A helical minibinder against a PIN family toxin

The starting design was a 65-residue minibinder that lay with its second and third helices against the target, a putative PIN family toxin component of a Chloroflexota toxin-antitoxin system.

Target sequence: MTERLRAVFDTNVIVSAFLSRSPTSPTQELIDRWLADEFTLVVCTAIVDELIEKLVERGVARSEIETFVALLDAFAEWVDIQEAAVVRLIPDDADDDVVIACALAGKADFVVTYDPHFAPLSNSYQGVRITKALPFLWAVRRDQPPAAK

Starting binder: MSKKERRVERKLKEMRRIAEEAGPPEEWTEEQYDEFSELGAQAADELPEAFPEAKELYAKYLDPQ

Predicted structure:
């Protein structure tokens, strides 16, 4: 069998899951499959702190935030990153640099993001693939790209 | 309207266009879903006040009941 996939989610992917009640949205399906133990979600404190701040600022109920943080505590793999290890790669967004640092520290296969600021890095950086939610979901499902149908 | 607000408004408008073109939720392709989700995520990321607007678009077009 192929090795278990490891991914870091940019905060905007997780925030997207809070926009939808639909079980068929790509980001909601990814959260469901993560909780079903189909892949490893890698996080660090800086990413989770940013996520909480964004959800609070956007009016998400405290109980929903606390529930999700508890799921991260229980099921995500936590890595520690040192400030000195964060490389300035992405113009205009230091938080994106932290996402890459987390992925390298956690030996993630993927960074999943909707942030166009990652465009200068093309589709990968140092063996980490940079992708949107749907292509990562295809990898988790072991699906072919859309042309396979 | 600021540049940021204008970018967000364009993203929300594009979300509506995608949803109207895609039709009923069961006819959406996964690519249409992902593009809709990407625009919503980007809009909400740029401006906190866009989060409820994006959420309303999800409810309007994709609410499963």
């Amino acid at each position: 069998m192929t090795e278990r996939l490891r991914a870091v989610f940019d905060t905007n992917v997780i925030v997207s899951a809070f926009l939808s009640r639909s079980p068929t949205s790509p980001t909601q399906e990814l959260i469901d499959r993560w909780l079903a133990d189909e892949f490893t979600l890698v996080v660090c404190t800086a990413i989770v702190d940013e996520l909480i701040e964004k959800l609070v600022e956007r009016g998400v109920a405290r109980s929903e935030i606390e529930t999700f943080v508890a799921l991260l505590d229980a099921f995500a793999e936590w890595v520690d990153i040192q400030e000195a290890a964060v490389v300035r790669l992405i113009p205009d967004d230091a938080d994106d640099d932290v996402v890459i640092a987390c992925a390298l520290a956690g030996k993630a296969d993927f960074v999943v993001t909707y942030d166009p600021h990652f465009a200068p890095l093309s589709n990968s950086y140092q063996g980490v693939r940079i992708t949107k939610a749907l292509p990562f979901l295809w990898a988790v499902r072991r699906d072919q790209p859309p042309a396979a149908k | 309207m600021s540049k940021k607000e204008r970018r967000v408004e364009r993203k929300l408008k594009e979300m509506r266009r995608i949803a109207e073109e895609a039709g009923p939720p069961e006819e959406w392709t996964e690519e249409q879903y992902d593009e809709f989700s990407e625009l919503g995520a980007q809009a909400a990321d740029e401006l906190p006040e866009a989060f409820p607007e994006a959420k309303e678009l999800y409810a309007k077009y994709l609410d499963p009941q």

Along the binder's second helix, Glu30, Glu38 and Asp45 formed salt bridges with the target's Arg141, Lys132 and Lys54, respectively. The third helix rested on a largely hydrophobic patch around the target's Leu19. All structures and binding effects described here were computed, not measured. Each design was made from the best one so far, the baseline, and compared with it.

1. We begin with leucine in place of Asp34 and serine in place of Ala44. Asp34 had hydrogen-bonded to the target's Tyr114 and Leu134 backbone, and Ala44's backbone to the target's Arg58. This design ranked lower than the baseline. Serine kept its bond, while leucine only packed against Leu134, which made position 34 the likelier source of the loss.

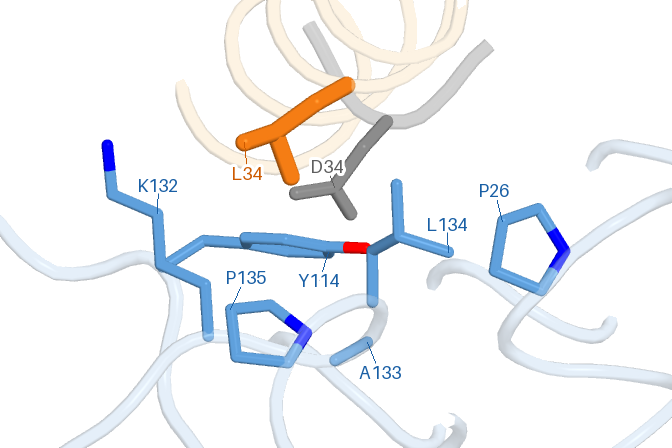
Leucine in place of Asp34 near Tyr114 and Leu134, with the old side chain gray, the new one orange and target residues blue. The close-ups each come from a single predicted structure, whose polar contacts are dashed; the description keeps to bonds found in a majority of the models.

2. Next came arginine in place of Gly40 and leucine in place of Phe51. Gly40 had grazed the target's Leu19, while Phe51 sat among its Val15, Phe18, Leu19, Arg58 and Val60. Binding was predicted to weaken greatly. The binder shifted, and although Arg40 reached the target's Leu19 and Ser20, Leu51 made no lasting contact. The smaller side chain may have left the hydrophobic patch unfilled, though arginine could also have displaced the helix.

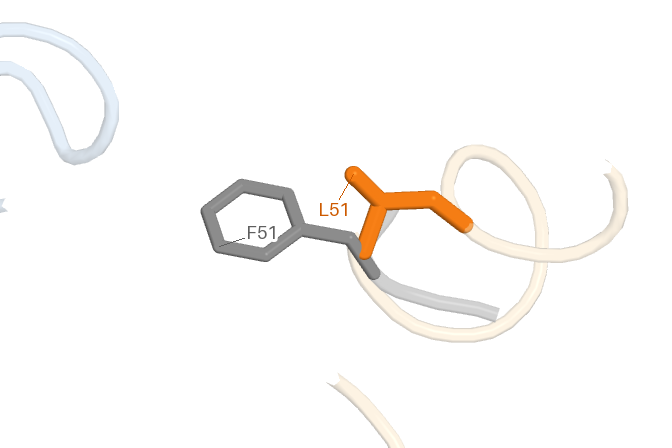
Leucine in place of Phe51, with the old binder laid onto the new pose and no target residue close enough to draw.

3. This design had leucine in place of Ala41, which touched the target's Tyr114, and isoleucine in place of Tyr58, which covered its Leu19 and Ser20. It ranked far lower. Leu41 added contacts with the target's Asn12, Val15 and Ser16, but Ile58 lost Ser20, and hydrogen bonds from the binder's Glu30 and Ala44 disappeared. Extra bulk at 41 may have pried the helix away.

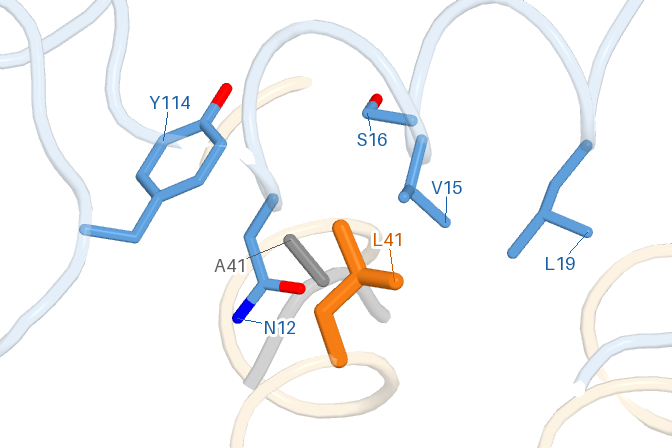
Leucine in place of Ala41, with the target's Asn12, Val15, Ser16, Leu19 and Tyr114.

4. Phenylalanine in place of Tyr33 removed a hydroxyl from a residue that had hydrogen-bonded to the target's Ser22 and packed along Thr24 to Pro26. Predicted binding was essentially unchanged, and the baseline stayed. The ring still lay against Thr24 and Pro26, so packing probably mattered more than the hydrogen bond.

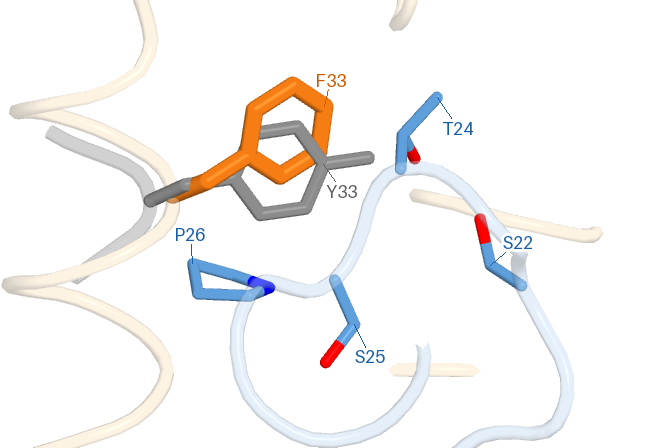
Phenylalanine in place of Tyr33, with the target's Ser22, Thr24, Ser25 and Pro26.

5. Here aspartate went in place of Glu31, which brushed the target's Leu134 and Trp138, and phenylalanine in place of Ala41, beside its Tyr114. The pair was expected to hurt badly. No reliable binding arrangement emerged. A ring too large for alanine's space was a plausible cause, though neither mutation was tried alone.

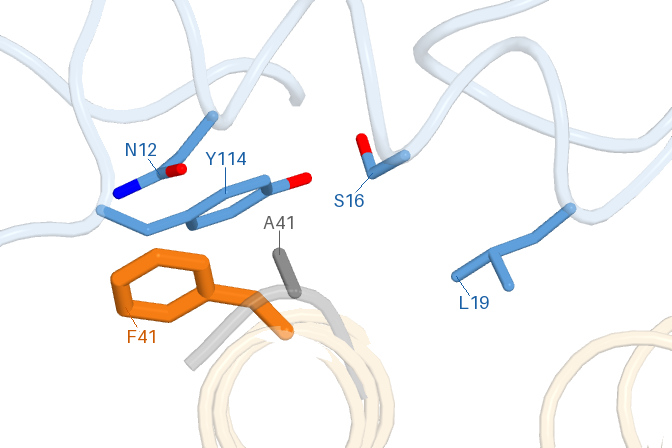
Phenylalanine in place of Ala41, with the target's Asn12, Ser16, Leu19 and Tyr114.

6. We then had phenylalanine in place of Asp34, the hydrogen-bond partner of the target's Tyr114 and Leu134, and isoleucine in place of Gly40, at the edge of its Leu19. The design ranked much lower. Phe34 traded those bonds for packing on the target's Pro26, Ala133, Leu134 and Leu137, while Ile40 still hardly reached Leu19. Added bulk at either position could have disturbed the fit.

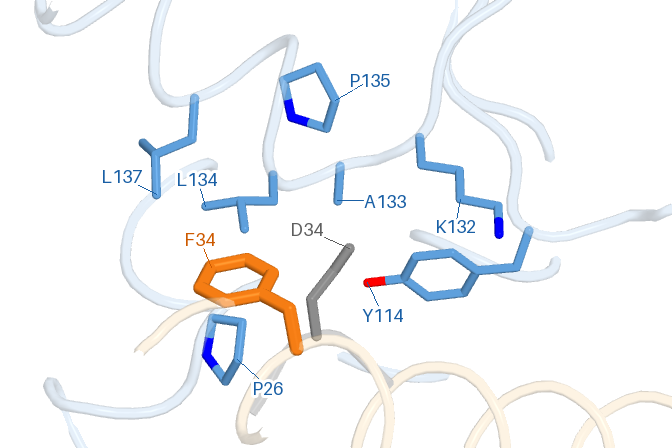
Phenylalanine in place of Asp34, with target residues including Pro26, Tyr114, Leu134 and Leu137.

7. Arginine in place of Glu30 came with valine in place of Tyr58. Glu30 had bonded to the target's Arg141 and Trp138, despite lying near its like-charged Glu29, and Tyr58 had covered Leu19 and Ser20. Together they were predicted to weaken binding sharply. Arg30 paired with Glu29 but now faced the positive Arg141, and Val58 no longer reached Leu19. The new salt bridge apparently could not repay these costs.

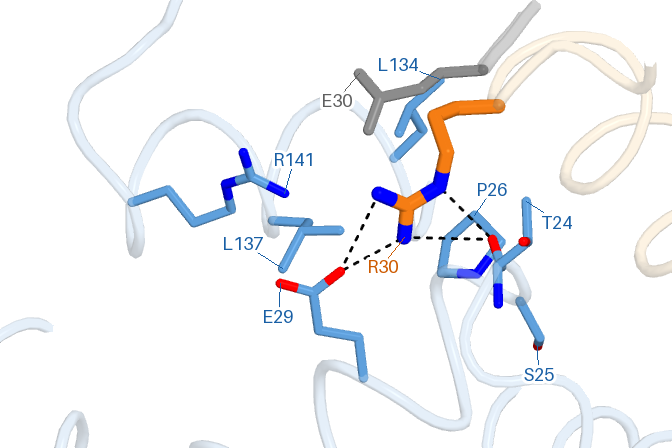
Arginine in place of Glu30, with target residues including Thr24, Glu29, Leu134 and Arg141.

8. Arginine in place of Pro48 changed the start of the third helix, where proline rested on the target's Glu57 and Arg58. This mutation alone was expected to hurt severely. The complex could no longer be modelled with confidence. Proline probably held the turn between helices, and a long positive side chain may have been unwelcome beside Arg58.

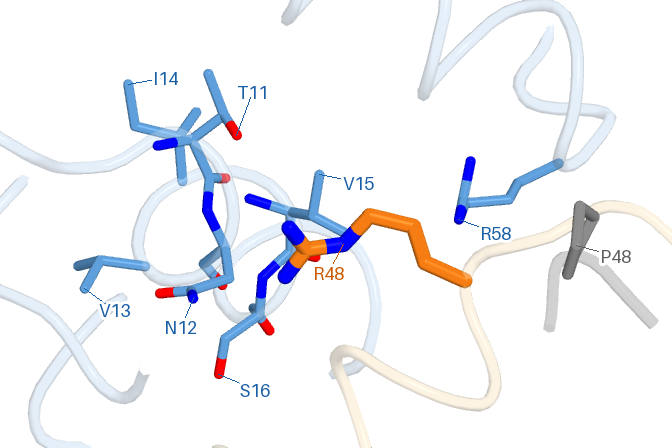
Arginine in place of Pro48, laid onto the earlier pose, with the target's Thr11 to Ser16 and Arg58.

9. Lysine in place of Pro48 was combined with glutamine in place of Asp45. Proline had touched the target's Glu57 and Arg58, and aspartate its Asn12, Lys54 and Arg58. The result ranked far below the baseline. Again there was no dependable pose. Losing proline may have been enough, though glutamine also lacked the charge to pair with Lys54.

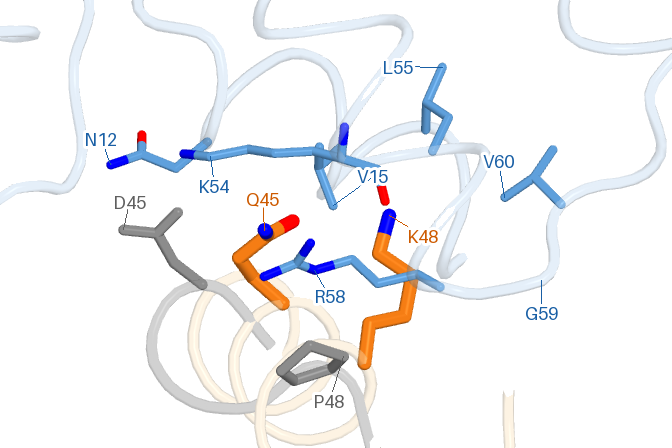
Glutamine in place of Asp45 and lysine in place of Pro48, laid onto the earlier pose near the target's Asn12, Lys54 and Arg58.

10. This design carried leucine in place of Glu31, on the fringe of the target's Leu134 and Trp138, and asparagine in place of Tyr58, over its Leu19 and Ser20. It was predicted to strengthen binding and became the baseline. Leu31 now packed on Leu134, while Asn58 kept tyrosine's partners. A nonpolar side chain plausibly suited that hydrophobic surface better than glutamate, though the pairing left the credit uncertain.

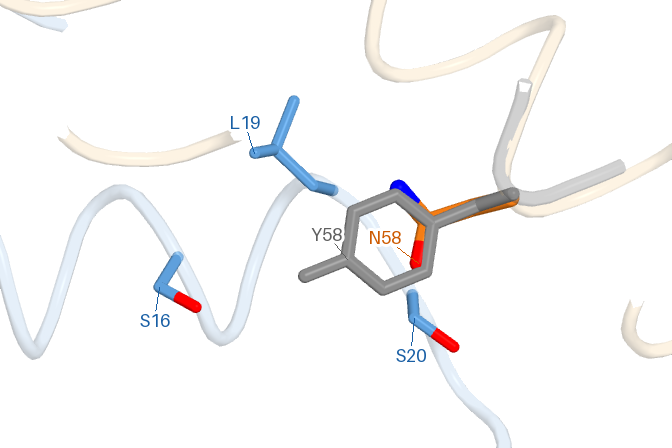
Asparagine in place of Tyr58, with the target's Ser16, Leu19 and Ser20.

11. Leucine in place of Asp34 returned, this time alone. The aspartate had packed on the target's Pro26 and Leu134 and bonded to Tyr114 and the Leu134 backbone. The design ranked far lower. Leu34 touched the target's Lys132 and Leu134 without hydrogen bonds, and the binder's Glu30 and Leu31 both lost Leu134. The branched side chain seemed to unsettle its neighbors.

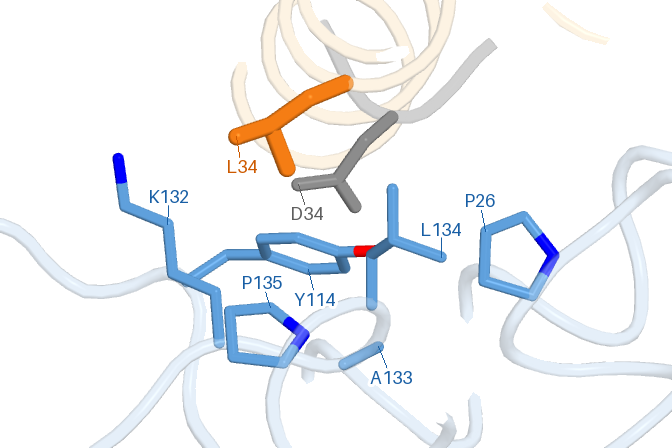
Leucine in place of Asp34, with target residues including Tyr114, Lys132 and Leu134.

12. Next were glutamate in place of Asp34, with its bonds to the target's Tyr114 and Leu134, and tyrosine in place of Leu62, which only skimmed its Ser20 and Ser22. These were expected to help, and both entered the baseline. Glu34 preserved the bonds, while Tyr62 packed on Ser22 and Ser25 and hydrogen-bonded to the target's Thr24 and Ser25. The binder's Asp63 and Pro64 also engaged that loop, suggesting that a better-anchored tail contributed.

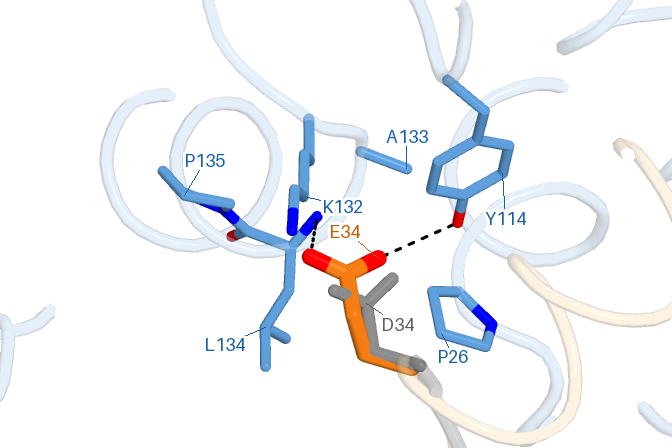
Glutamate in place of Asp34, with target residues including Tyr114, Ala133 and Leu134.

13. Isoleucine in place of Ala41 was tried with glycine in place of Pro64. Alanine had sat against the target's Ser16 and Tyr114, and proline against its Ser22. A large weakening of binding was predicted. The binder found no convincing placement, perhaps through crowding at 41, a looser tail, or both.

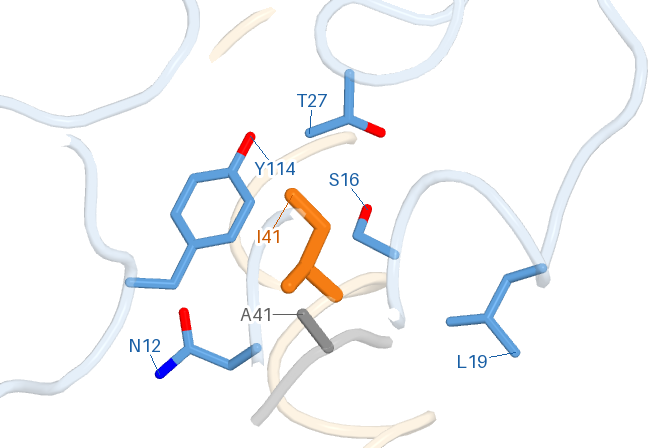
Isoleucine in place of Ala41, laid onto the earlier pose, with target residues including Ser16, Leu19 and Tyr114.

14. Valine in place of Ala41, between the target's Ser16 and Tyr114, accompanied glutamate in place of Ala44, whose backbone bonded to its Arg58. This design ranked much lower. Glu44 formed a salt bridge with Arg58, but Val41 touched only the target's Asn12, and the binder's Asp45 lost its backbone bond to Arg58. Even valine may have been too large, although the glutamate could share the blame.

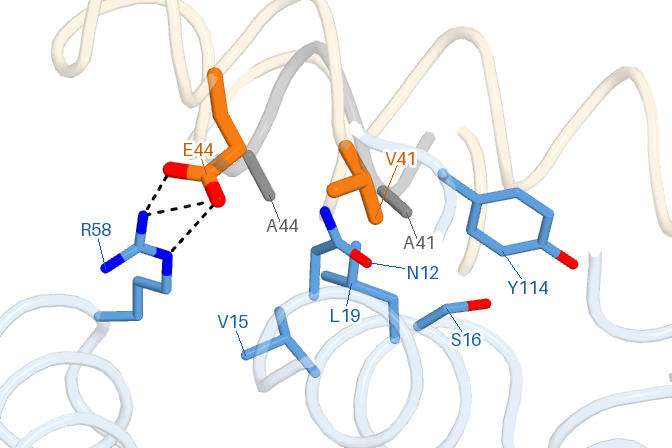
Valine in place of Ala41 and glutamate in place of Ala44, with target residues including Asn12, Arg58 and Tyr114.

15. Alanine in place of Glu34 removed the carboxylate that bonded to the target's Tyr114 and Leu134 backbone. The ranking hardly moved, and glutamate stayed. Ala34 simply packed on Leu134. Those bonds were therefore dispensable in this baseline, suggesting that leucine had suffered partly from its shape and that Tyr62 had supplied much of the gain in design 12.

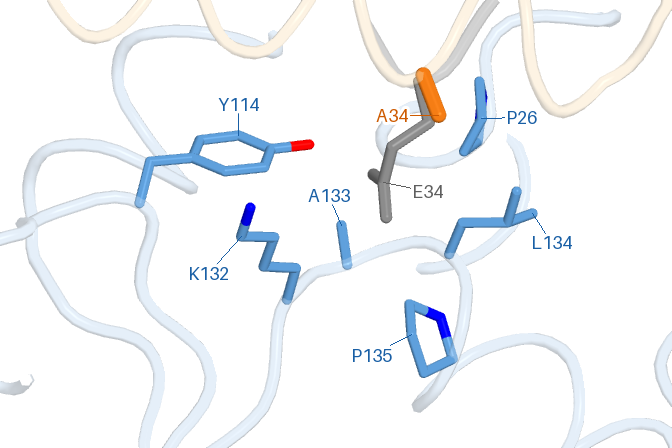
Alanine in place of Glu34, with target residues including Tyr114 and Leu134.

16. Asparagine in place of Gly40 added a side chain where the binder just grazed the target's Leu19. It was predicted to weaken binding greatly. Asn40 made no better contact, while the binder's Glu30, Ala41 and Asp45 lost interactions. The local contacts did not explain so large an effect, but any side chain here may have altered how the helices sat.

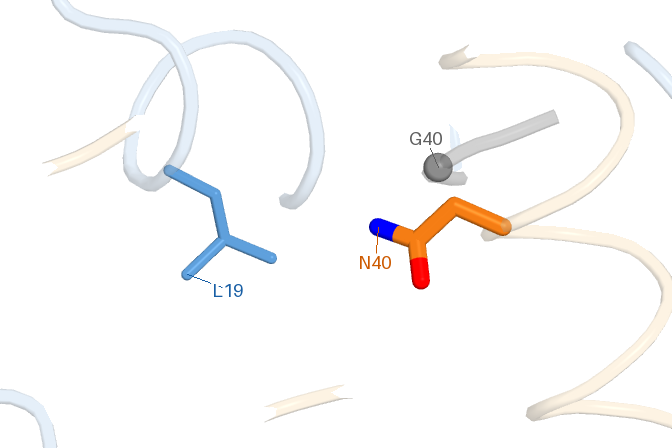
Asparagine in place of Gly40, with the target's Leu19.

17. Tyrosine in place of Asn58 restored the original residue where asparagine had touched the target's Leu19 and Ser20. The design ranked higher and became the baseline. The partners were the same, so the ring probably covered them more fully, and the binder's Leu31 and Tyr33 gained contacts with the target's Trp138 and Thr27, respectively. This pointed to Leu31 as the helpful mutation in design 10.

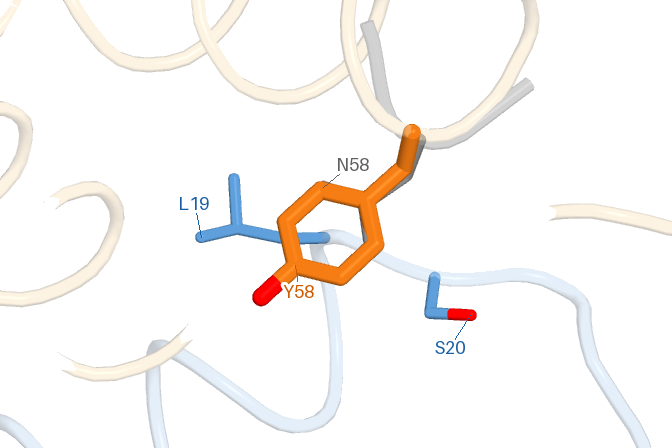
Tyrosine in place of Asn58, with the target's Leu19 and Ser20.

18. Tryptophan in place of Glu30 replaced a residue that packed on the target's Leu134 and bonded to its Trp138 and Arg141. It was expected to hurt considerably. Trp30 packed only on Trp138, and the binder's Leu31 lost both Leu134 and Trp138. The large ring probably disrupted its neighbor as well as giving up the salt bridge.

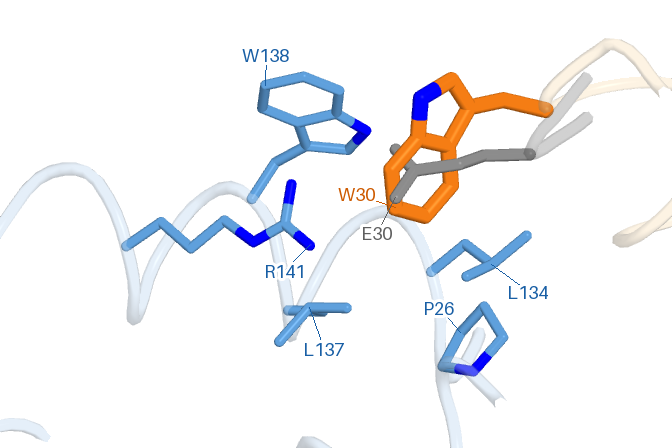
Tryptophan in place of Glu30, with target residues including Leu134, Trp138 and Arg141.

The best overall was design 17, which ranked far above the start and had a confidently predicted interface. It carried leucine in place of Glu31, glutamate in place of Asp34 and tyrosine in place of Leu62.

Final binder: MSKKERRVERKLKEMRRIAEEAGPPEEWTELQYEEFSELGAQAADELPEAFPEAKELYAKYYDPQ

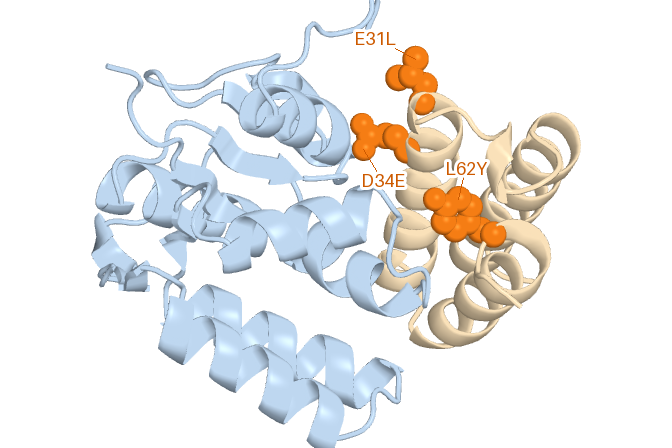
The final complex, with the target pale blue, the binder pale orange and side chains that differ from the start as orange spheres.

So what did this target want? The predictions favored glutamate at binder position 30, facing the target's Arg141 and Trp138, and leucine at 31 against its Leu134. They favored aromatic rings at 33 and 62 along the target's Ser22 to Thr27 stretch, and at 51 and 58 around its Leu19, although Phe51 was never changed alone. The binder's Glu38 and Asp45 supplied salt bridges in the best design, but their separate worth was not tested. Position 34 accepted an acid or alanine, but fared poorly with larger hydrophobic residues.

Above all, the predictions favored keeping Gly40, Ala41 and Pro48 in the binder. Every design that replaced one of them ranked far lower, though the mutations at 41 always had a partner. The things to avoid were bulk in the middle of the second helix, a positive side chain in place of the proline, and loss of the acid at 30. The computed gains came from better packing at the ends of the interface, with its center left intact.